Designing a minibinder against ywnA

An arginine stands out on one helix of the target, the HTH-type transcriptional regulator ywnA from Elizabethkingia, where it forms a positively charged patch with nearby lysines. An 87-residue helical minibinder was modelled against this surface. All structures and outcomes described here were computed predictions, and none was measured in a laboratory.

Target sequence: MLNNLRFATAIHILVLLEKNPEVWMSSEYIAGSINVNPVVVRKEIKNLKALGYIQSKEGKGGGAKLATDAGKITLAAIYRSVSEDQKGKLNSPNPACPVGRQINEHLTDLYEEINRKTEEVLGQYTLENYSKQFK

Starting binder: SEDEELFEEMEIDYEDVAEAIQDAVNFVEDKLDDLSAAQLRRYIRRYRRMSRFVGRNRKLTRRQRRRMRRQLRRLIRTLRRRLRALQ

Backbone model:
């Protein structure tokens, strides 16, 4: 779901890199901008690197840069990469109750519909055009 | 806490924390003399927060937690000395 800090963190990282393509941006600088623990930033960079969006360089003078054209990165793709846990928030209802044994299937269908619509909206944005609003 | 929520969601382990502390050490070594008083105060708060989180992280052993907190306290001391020198 959109209301999670991981999506906000991933987008902030990517916008910073898009706005500063010439530098290897350090995790410390990025963490200062987001105001989160640098461990979080370093881990999210690893995740975004695994998706092919970020390249990284270790050691002094190292950091992160985009590895992919910002026009080819959709916000929907970022959303998919960070939202897997949100789909697992269901109770364990009593199967002796007719509603209890059916509710999770129907809620799952409802959540998938909402998620598809969210992805449709986010698919209208690329990192490139989204980043243009930041001066 | 926002850090705690993100840490749980991202499955942060010992290697992740150790690498981040090393990045912090490298950053301070490179930039200490360039930081303003306001920046120094911000970094001190950040590393104090990190130290408290490390102390509560159950995925770390007690020995790992102590070692990492010592490293962070050393960084904080360095930043505080510089901050005093600017005042």

That arginine, target R42, lay with K43 and K46 opposite D16, E19 and D23 of binder helix 2. Binder helix 1 covered target V39 and V40, and helix 3 reached target E28. Each trial was built on and compared with the reference, the best design up to that point.

1. E11Q left the ranking about level, and the starting design remained the reference. This binder residue, in the loop after helix 1, only grazed target K43 as either glutamate or glutamine. Its charge apparently contributed little from so peripheral a position.

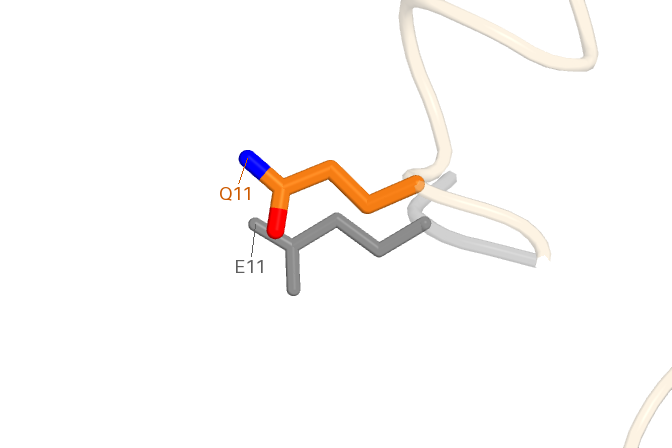
Binder E11Q is shown with the old side chain gray and the new one orange; target residues, blue in close-ups, are too distant to appear here. In every panel, a dashed line is a polar contact in that particular model; the text goes by what most predictions agree on, which may be fewer bonds.

2. L6V+E19A ranked about the same as the reference and was not kept. In helix 1, the smaller valine still met target L5 and V40 but no longer R6. In helix 2, alanine stayed against target R42 but gave up the salt bridges to R42 and K46. Binder D3 also left target N37, and binder F7 left V39. These contacts seemed dispensable here, although one substitution could have offset the other.

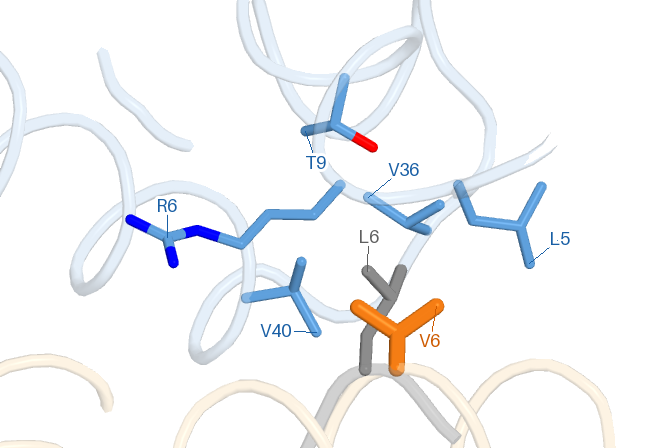
Binder L6V is shown with target L5, R6, T9, V36 and V40.

3. F7I+M10R ranked lower and was discarded. In helix 1, F7 had covered target N37, V39 and V40, while M10 lay against target V40, K43 and E44. The variant could not be placed reliably. Losing the ring over the valines or bringing a positive charge toward K43 could each have hurt, but the trial did not separate them.

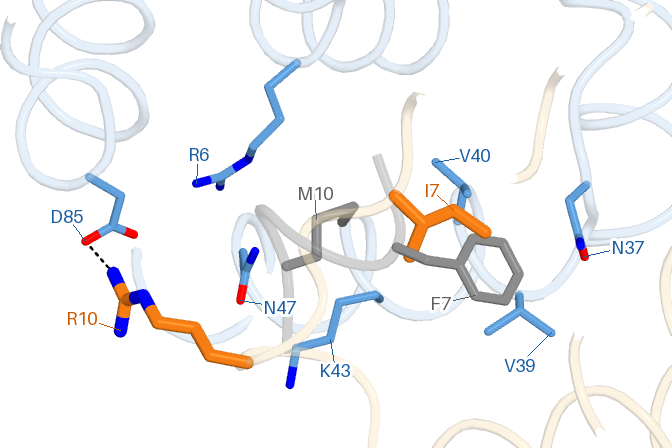
Binder F7I+M10R is shown with target residues including N37, V39, V40 and K43.

4. M10E was expected to reduce affinity, so methionine stayed. The prediction gave no dependable arrangement from which to read new contacts. A plausible inference is that a carboxylate was a poor replacement for a flexible, nonpolar side chain beside hydrophobic V40 and acidic E44 of the target, even with K43 nearby.

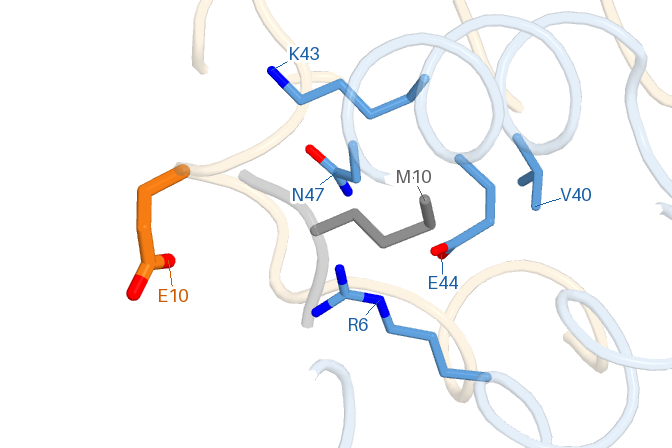
Binder M10E is laid onto the earlier design's pose, beside target R6, V40, K43, E44 and N47.

5. D16Y ranked far lower and was dropped. The helix 2 aspartate had formed salt bridges with target K43 and K46, whereas the tyrosine variant had no trustworthy placement. Tyrosine is neutral and much larger, so lost charge pairing, crowding or both may have been responsible.

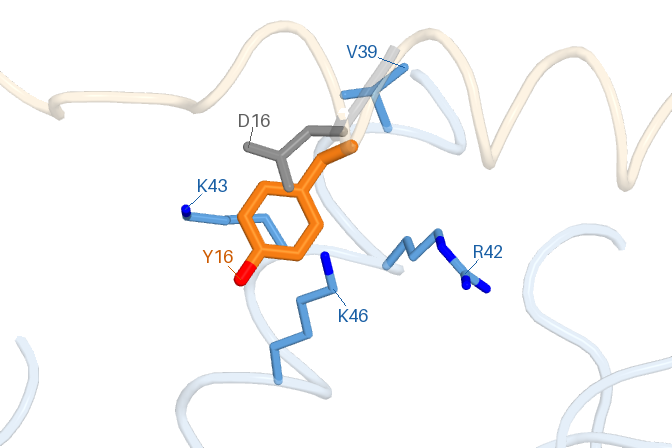
Binder D16Y is laid onto the earlier design's pose, beside target V39, R42, K43 and K46.

6. With L6E+E19R the design ranked lower, leaving the reference unchanged. Binder L6 had rested against target L5, R6 and V40, and binder E19 had paired with target R42 and K46. Where the variant sat was uncertain. An arginine facing that basic patch could have been repelled, but its effect could not be separated from that of the new glutamate.

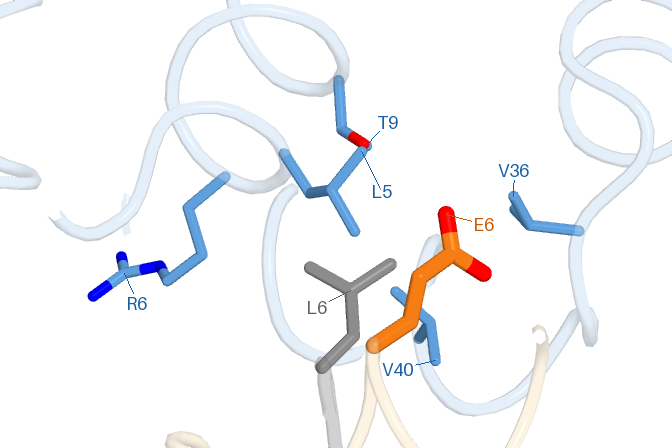
Binder L6E is shown with target L5, R6, T9, V36 and V40.

7. E5L made no appreciable difference to the ranking and was not adopted. The helix 1 glutamate had only brushed target L5, and leucine settled against it more fully. Leucines are chemically well matched, but this added contact at the edge of the site apparently counted for little.

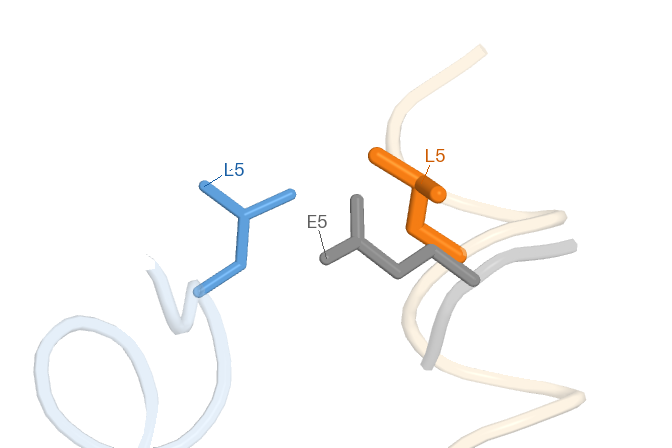
Binder E5L is shown beside target L5.

8. L6D ranked higher and became the reference. Leucine had contacted target L5, R6 and V40, while aspartate retained only L5. Binder F7 shifted from target N37 and V39 to L5 and R6, and binder F53 picked up target V39. A short acidic side chain might suit the neighbourhood of target R6, but no salt bridge appeared, and the contacts did not clearly explain the gain.

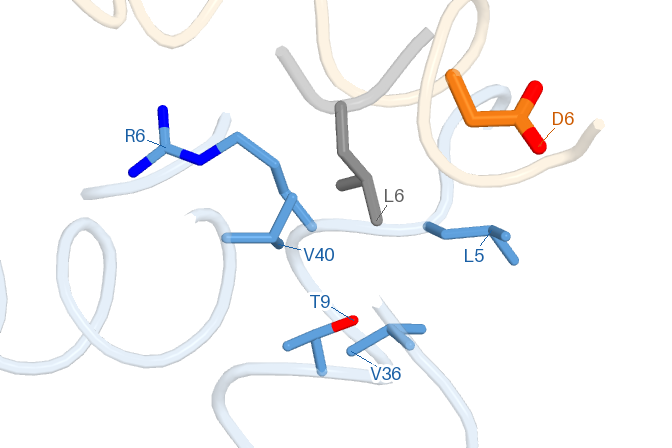
Binder L6D is shown with target L5, R6, T9, V36 and V40.

9. D30L+R46F was expected to enhance affinity greatly, and both substitutions joined L6D in the new reference. In helix 2, L30 lay against target K60, which aspartate had scarcely reached. In helix 3, R46 had made a salt bridge and a backbone hydrogen bond with target E28 and touched P38. F46 instead nestled among target A31, N35, V36, N37 and P38, with its backbone hydrogen-bonded to N37. Binder F7 returned from target L5 and R6 to N37 and V39, binder D3 gained a hydrogen bond to N37, and binder D6 left L5. The broad fit of the ring is an attractive explanation, though neither substitution was tested alone.

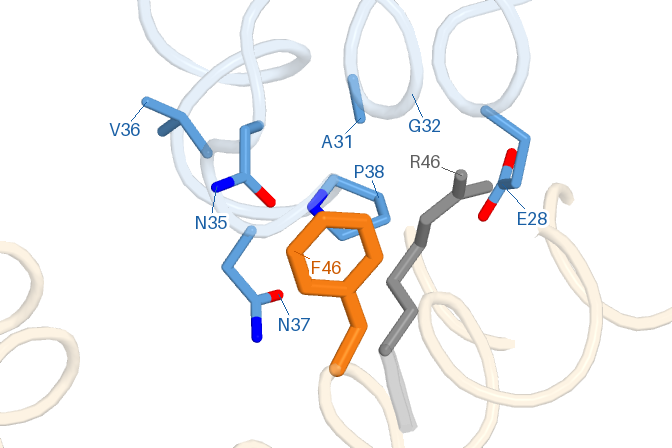
Binder R46F is shown with target E28, A31, G32, N35, V36, N37 and P38.

10. E19R, this time alone, ranked far lower and was rejected. Glutamate's salt bridges to target R42 and K46 gave way to a positive charge close to R42. The arginine did pair with target E58, but binder D3 lost its hold on target N37, and binder I12 left target K43. Since alanine had been tolerated in trial 2, albeit in another background, repulsion seemed a likelier cause than the missing salt bridges alone.

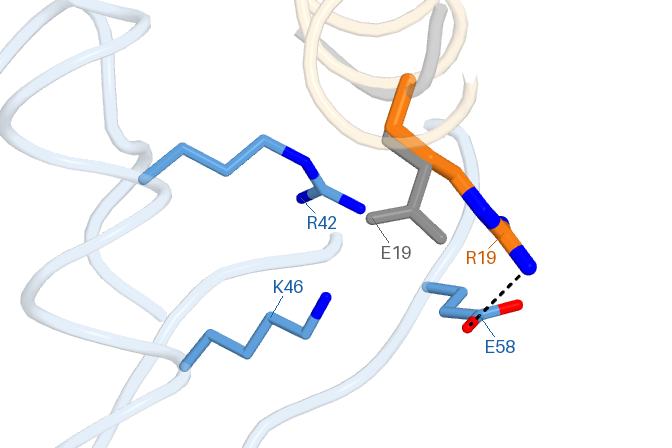
Binder E19R is shown with target R42, K46 and E58.

11. F27H was expected to reduce affinity sharply and was not kept. Either ring at this helix 2 position rested on target E28, and the only contact lost was between binder D3 and target N37. The smaller, more polar histidine may have filled the space less well, but the contacts did not account for so large a fall.

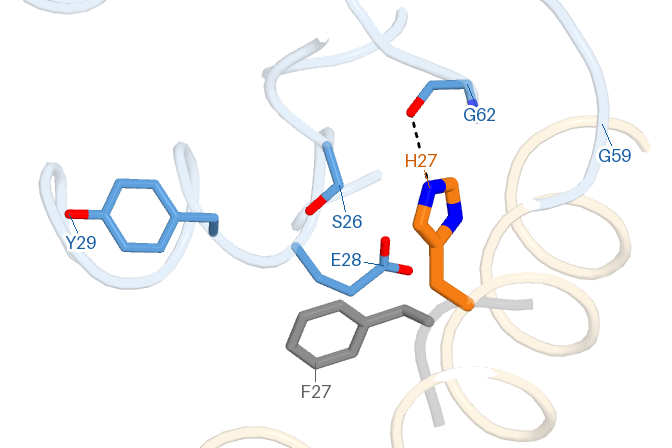
Binder F27H is shown with target S26, E28, Y29, G59 and G62.

12. M10F ranked roughly level with the reference, which kept its methionine. That residue had touched target R6, K43 and E44, whereas phenylalanine met L5, R6, T9 and V40. Binder E9 and E11 gained hydrogen bonds to target L5 and K43, respectively, and binder I12 reached V40, while binder D3 lost N37. Position 10 thus seemed to accept another large nonpolar side chain, with gains and losses perhaps cancelling.

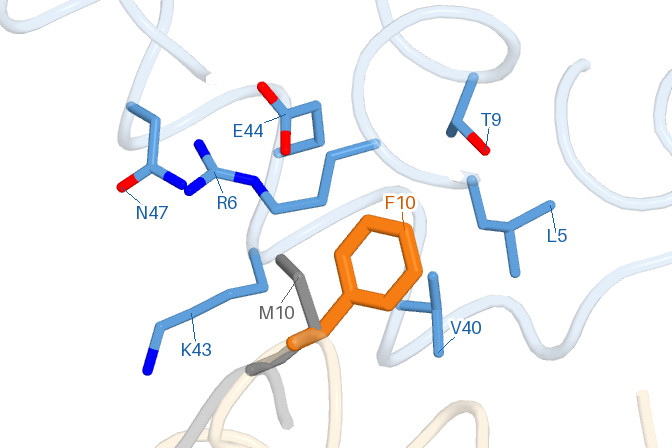
Binder M10F is shown with target residues including L5, R6, T9, V40, K43 and E44.

13. A20W ranked far lower, and alanine was retained. Its methyl group on helix 2 had sat directly against target V39. No reliable complex emerged with tryptophan, suggesting that binder and target approached too closely here to accommodate a bulky indole ring.

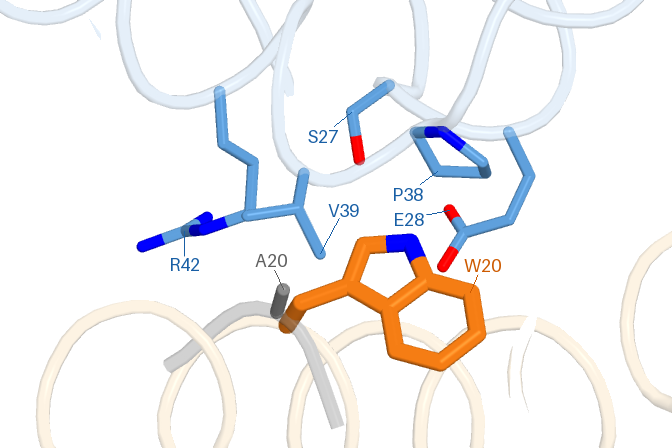
Binder A20W is shown with target S27, E28, P38, V39 and R42.

14. For F27I+E29K, the expected reduction in affinity was large, and the pair was set aside. On helix 2, F27 had leaned on target E28, and E29 had formed a salt bridge with target K60. The variant's position was unresolved. Replacing a flat ring with a branched side chain and setting lysine against lysine were both plausible causes.

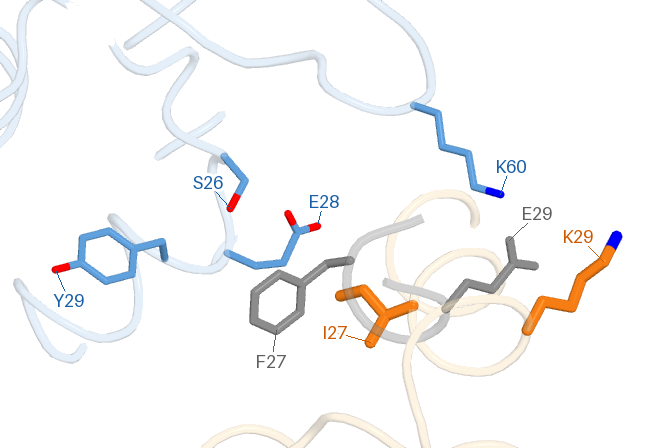
Binder F27I+E29K is shown with target S26, E28, Y29 and K60.

15. E19S+D23E ranked lower and was not carried forward. Serine offered a hydrogen bond to target R42 in place of salt bridges to R42 and K46. One turn along helix 2, the longer E23 still touched target R42 but lost aspartate's salt bridge to it and its hydrogen bond to target S27. It escaped the like charge of target E28 while remaining near E58. Together the substitutions removed the charge pairing at R42, which may explain the decline.

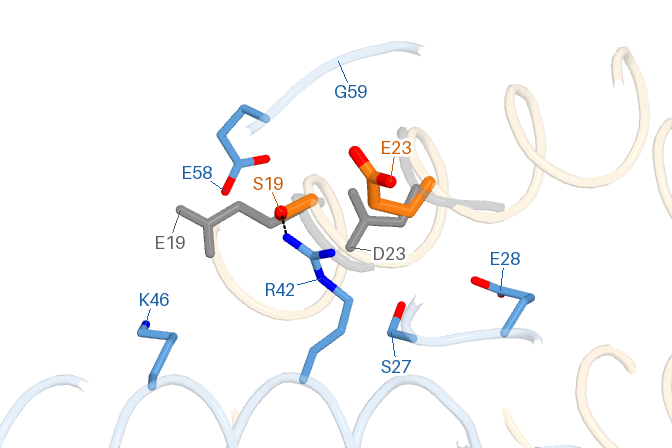
Binder E19S+D23E is shown with target S27, E28, R42, K46, E58 and G59.

16. F27K ranked far lower, so the reference stood. Lysine might seem a natural partner for target E28, on which the phenylalanine had rested, yet the variant could not be positioned with confidence. Alongside the histidine and isoleucine variants, this suggested that a large nonpolar ring mattered more here than a complementary charge.

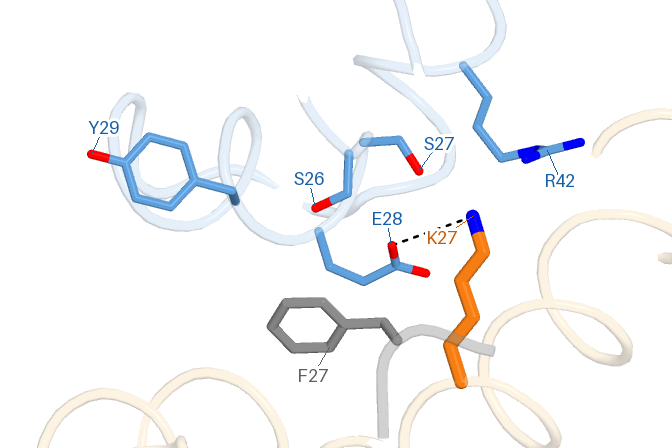
Binder F27K is shown with target S26, S27, E28, Y29 and R42.

17. R42E, in the binder's helix 3, was expected to reduce affinity substantially and was discarded. The arginine had lain against target G32, which glutamate hardly reached. Binder F46 lost target V36, and binder F7 moved from target N37 and V39 to L5, R6 and T9. Such distant changes suggested that the substitution disturbed how the whole binder was seated.

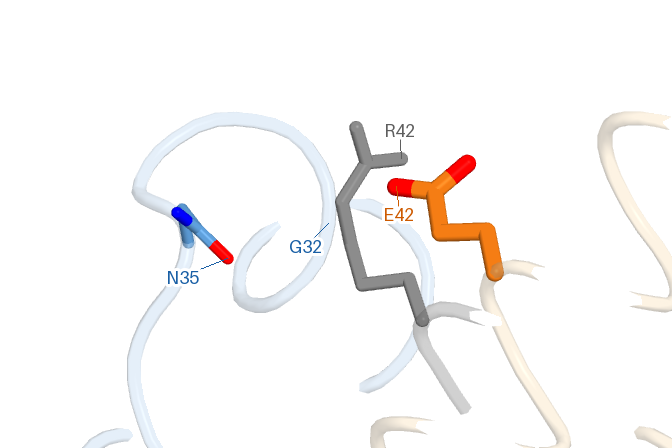
Binder R42E is shown with target G32 and N35.

18. N26L ranked lower and was not adopted. The helix 2 asparagine had contacted target K60, while leucine met G59 instead. The salt bridge from binder E29 to K60 disappeared, as did the hydrogen bond from binder Y47 to target E28. The polar asparagine may have helped keep the binder aligned with this glycine-rich target loop.

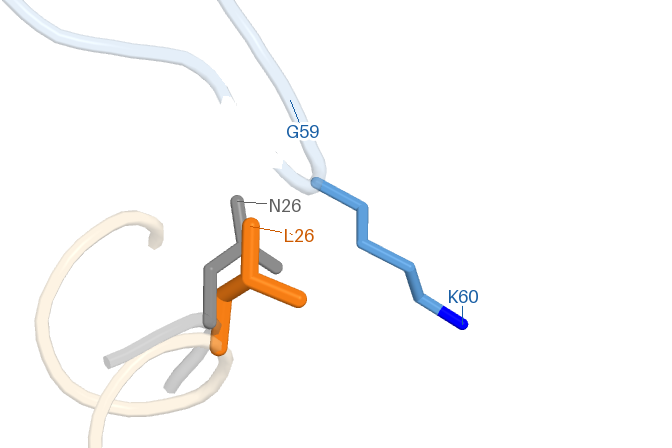
Binder N26L is shown with target G59 and K60.

19. D6Y+E19I ranked far lower and was rejected. Binder D6 had only skimmed target V40, whereas tyrosine contacted L5, R6, T9, V36 and V40 and hydrogen-bonded to T9 and the L5 backbone. Isoleucine stayed against target R42 without the salt bridges to R42 and K46, and binder D3 lost its packing with target N37. Neither substitution could be singled out, but a richer set of local contacts evidently did not ensure a higher rank.

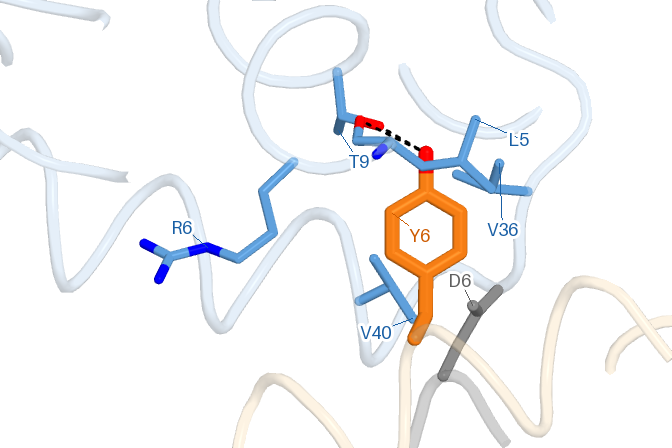
Binder D6Y is shown with target L5, R6, T9, V36 and V40.

The best design overall carried L6D+D30L+R46F. It ranked far higher than the start, and its interface was predicted with confidence.

Final binder: SEDEEDFEEMEIDYEDVAEAIQDAVNFVELKLDDLSAAQLRRYIRFYRRMSRFVGRNRKLTRRQRRRMRRQLRRLIRTLRRRLRALQ

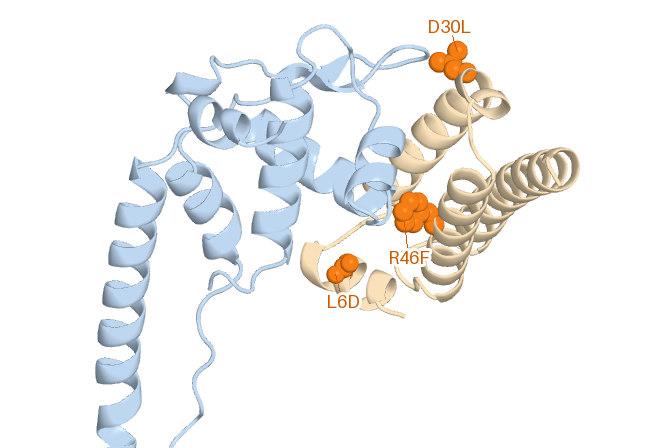
The whole final complex is shown with the target pale blue, the binder pale orange and the side chains of L6D+D30L+R46F as orange spheres.

Against this target, the predictions favored acidic side chains on binder helix 2 facing the basic patch: D16 toward target K43 and K46, E19 toward R42 and K46, and D23 toward R42 and S27. Alanine was tolerated at position 19 in one pair, so that acid was not always essential. Farther along the helix, polar N26, acidic E29 and nonpolar L30 gathered around target K60.

They also favored nonpolar cover for the target stretch from A31 to V40. Binder F46, introduced together with L30, lay over target A31 and N35 through P38, binder F7 covered V39 and V40, and the small binder A20 fitted against V39. Elsewhere on the binder, position 10 suited methionine or phenylalanine, position 27 preferred phenylalanine against target E28, and position 42 preferred arginine to glutamate against target G32. Aspartate outranked leucine at position 6 despite making little contact.

The changes to avoid, by these predictions, were a positive charge at binder position 19, a negative charge at 10 or 42, bulky rings at 16 or 20, leucine at 26, and histidine or lysine in place of F27.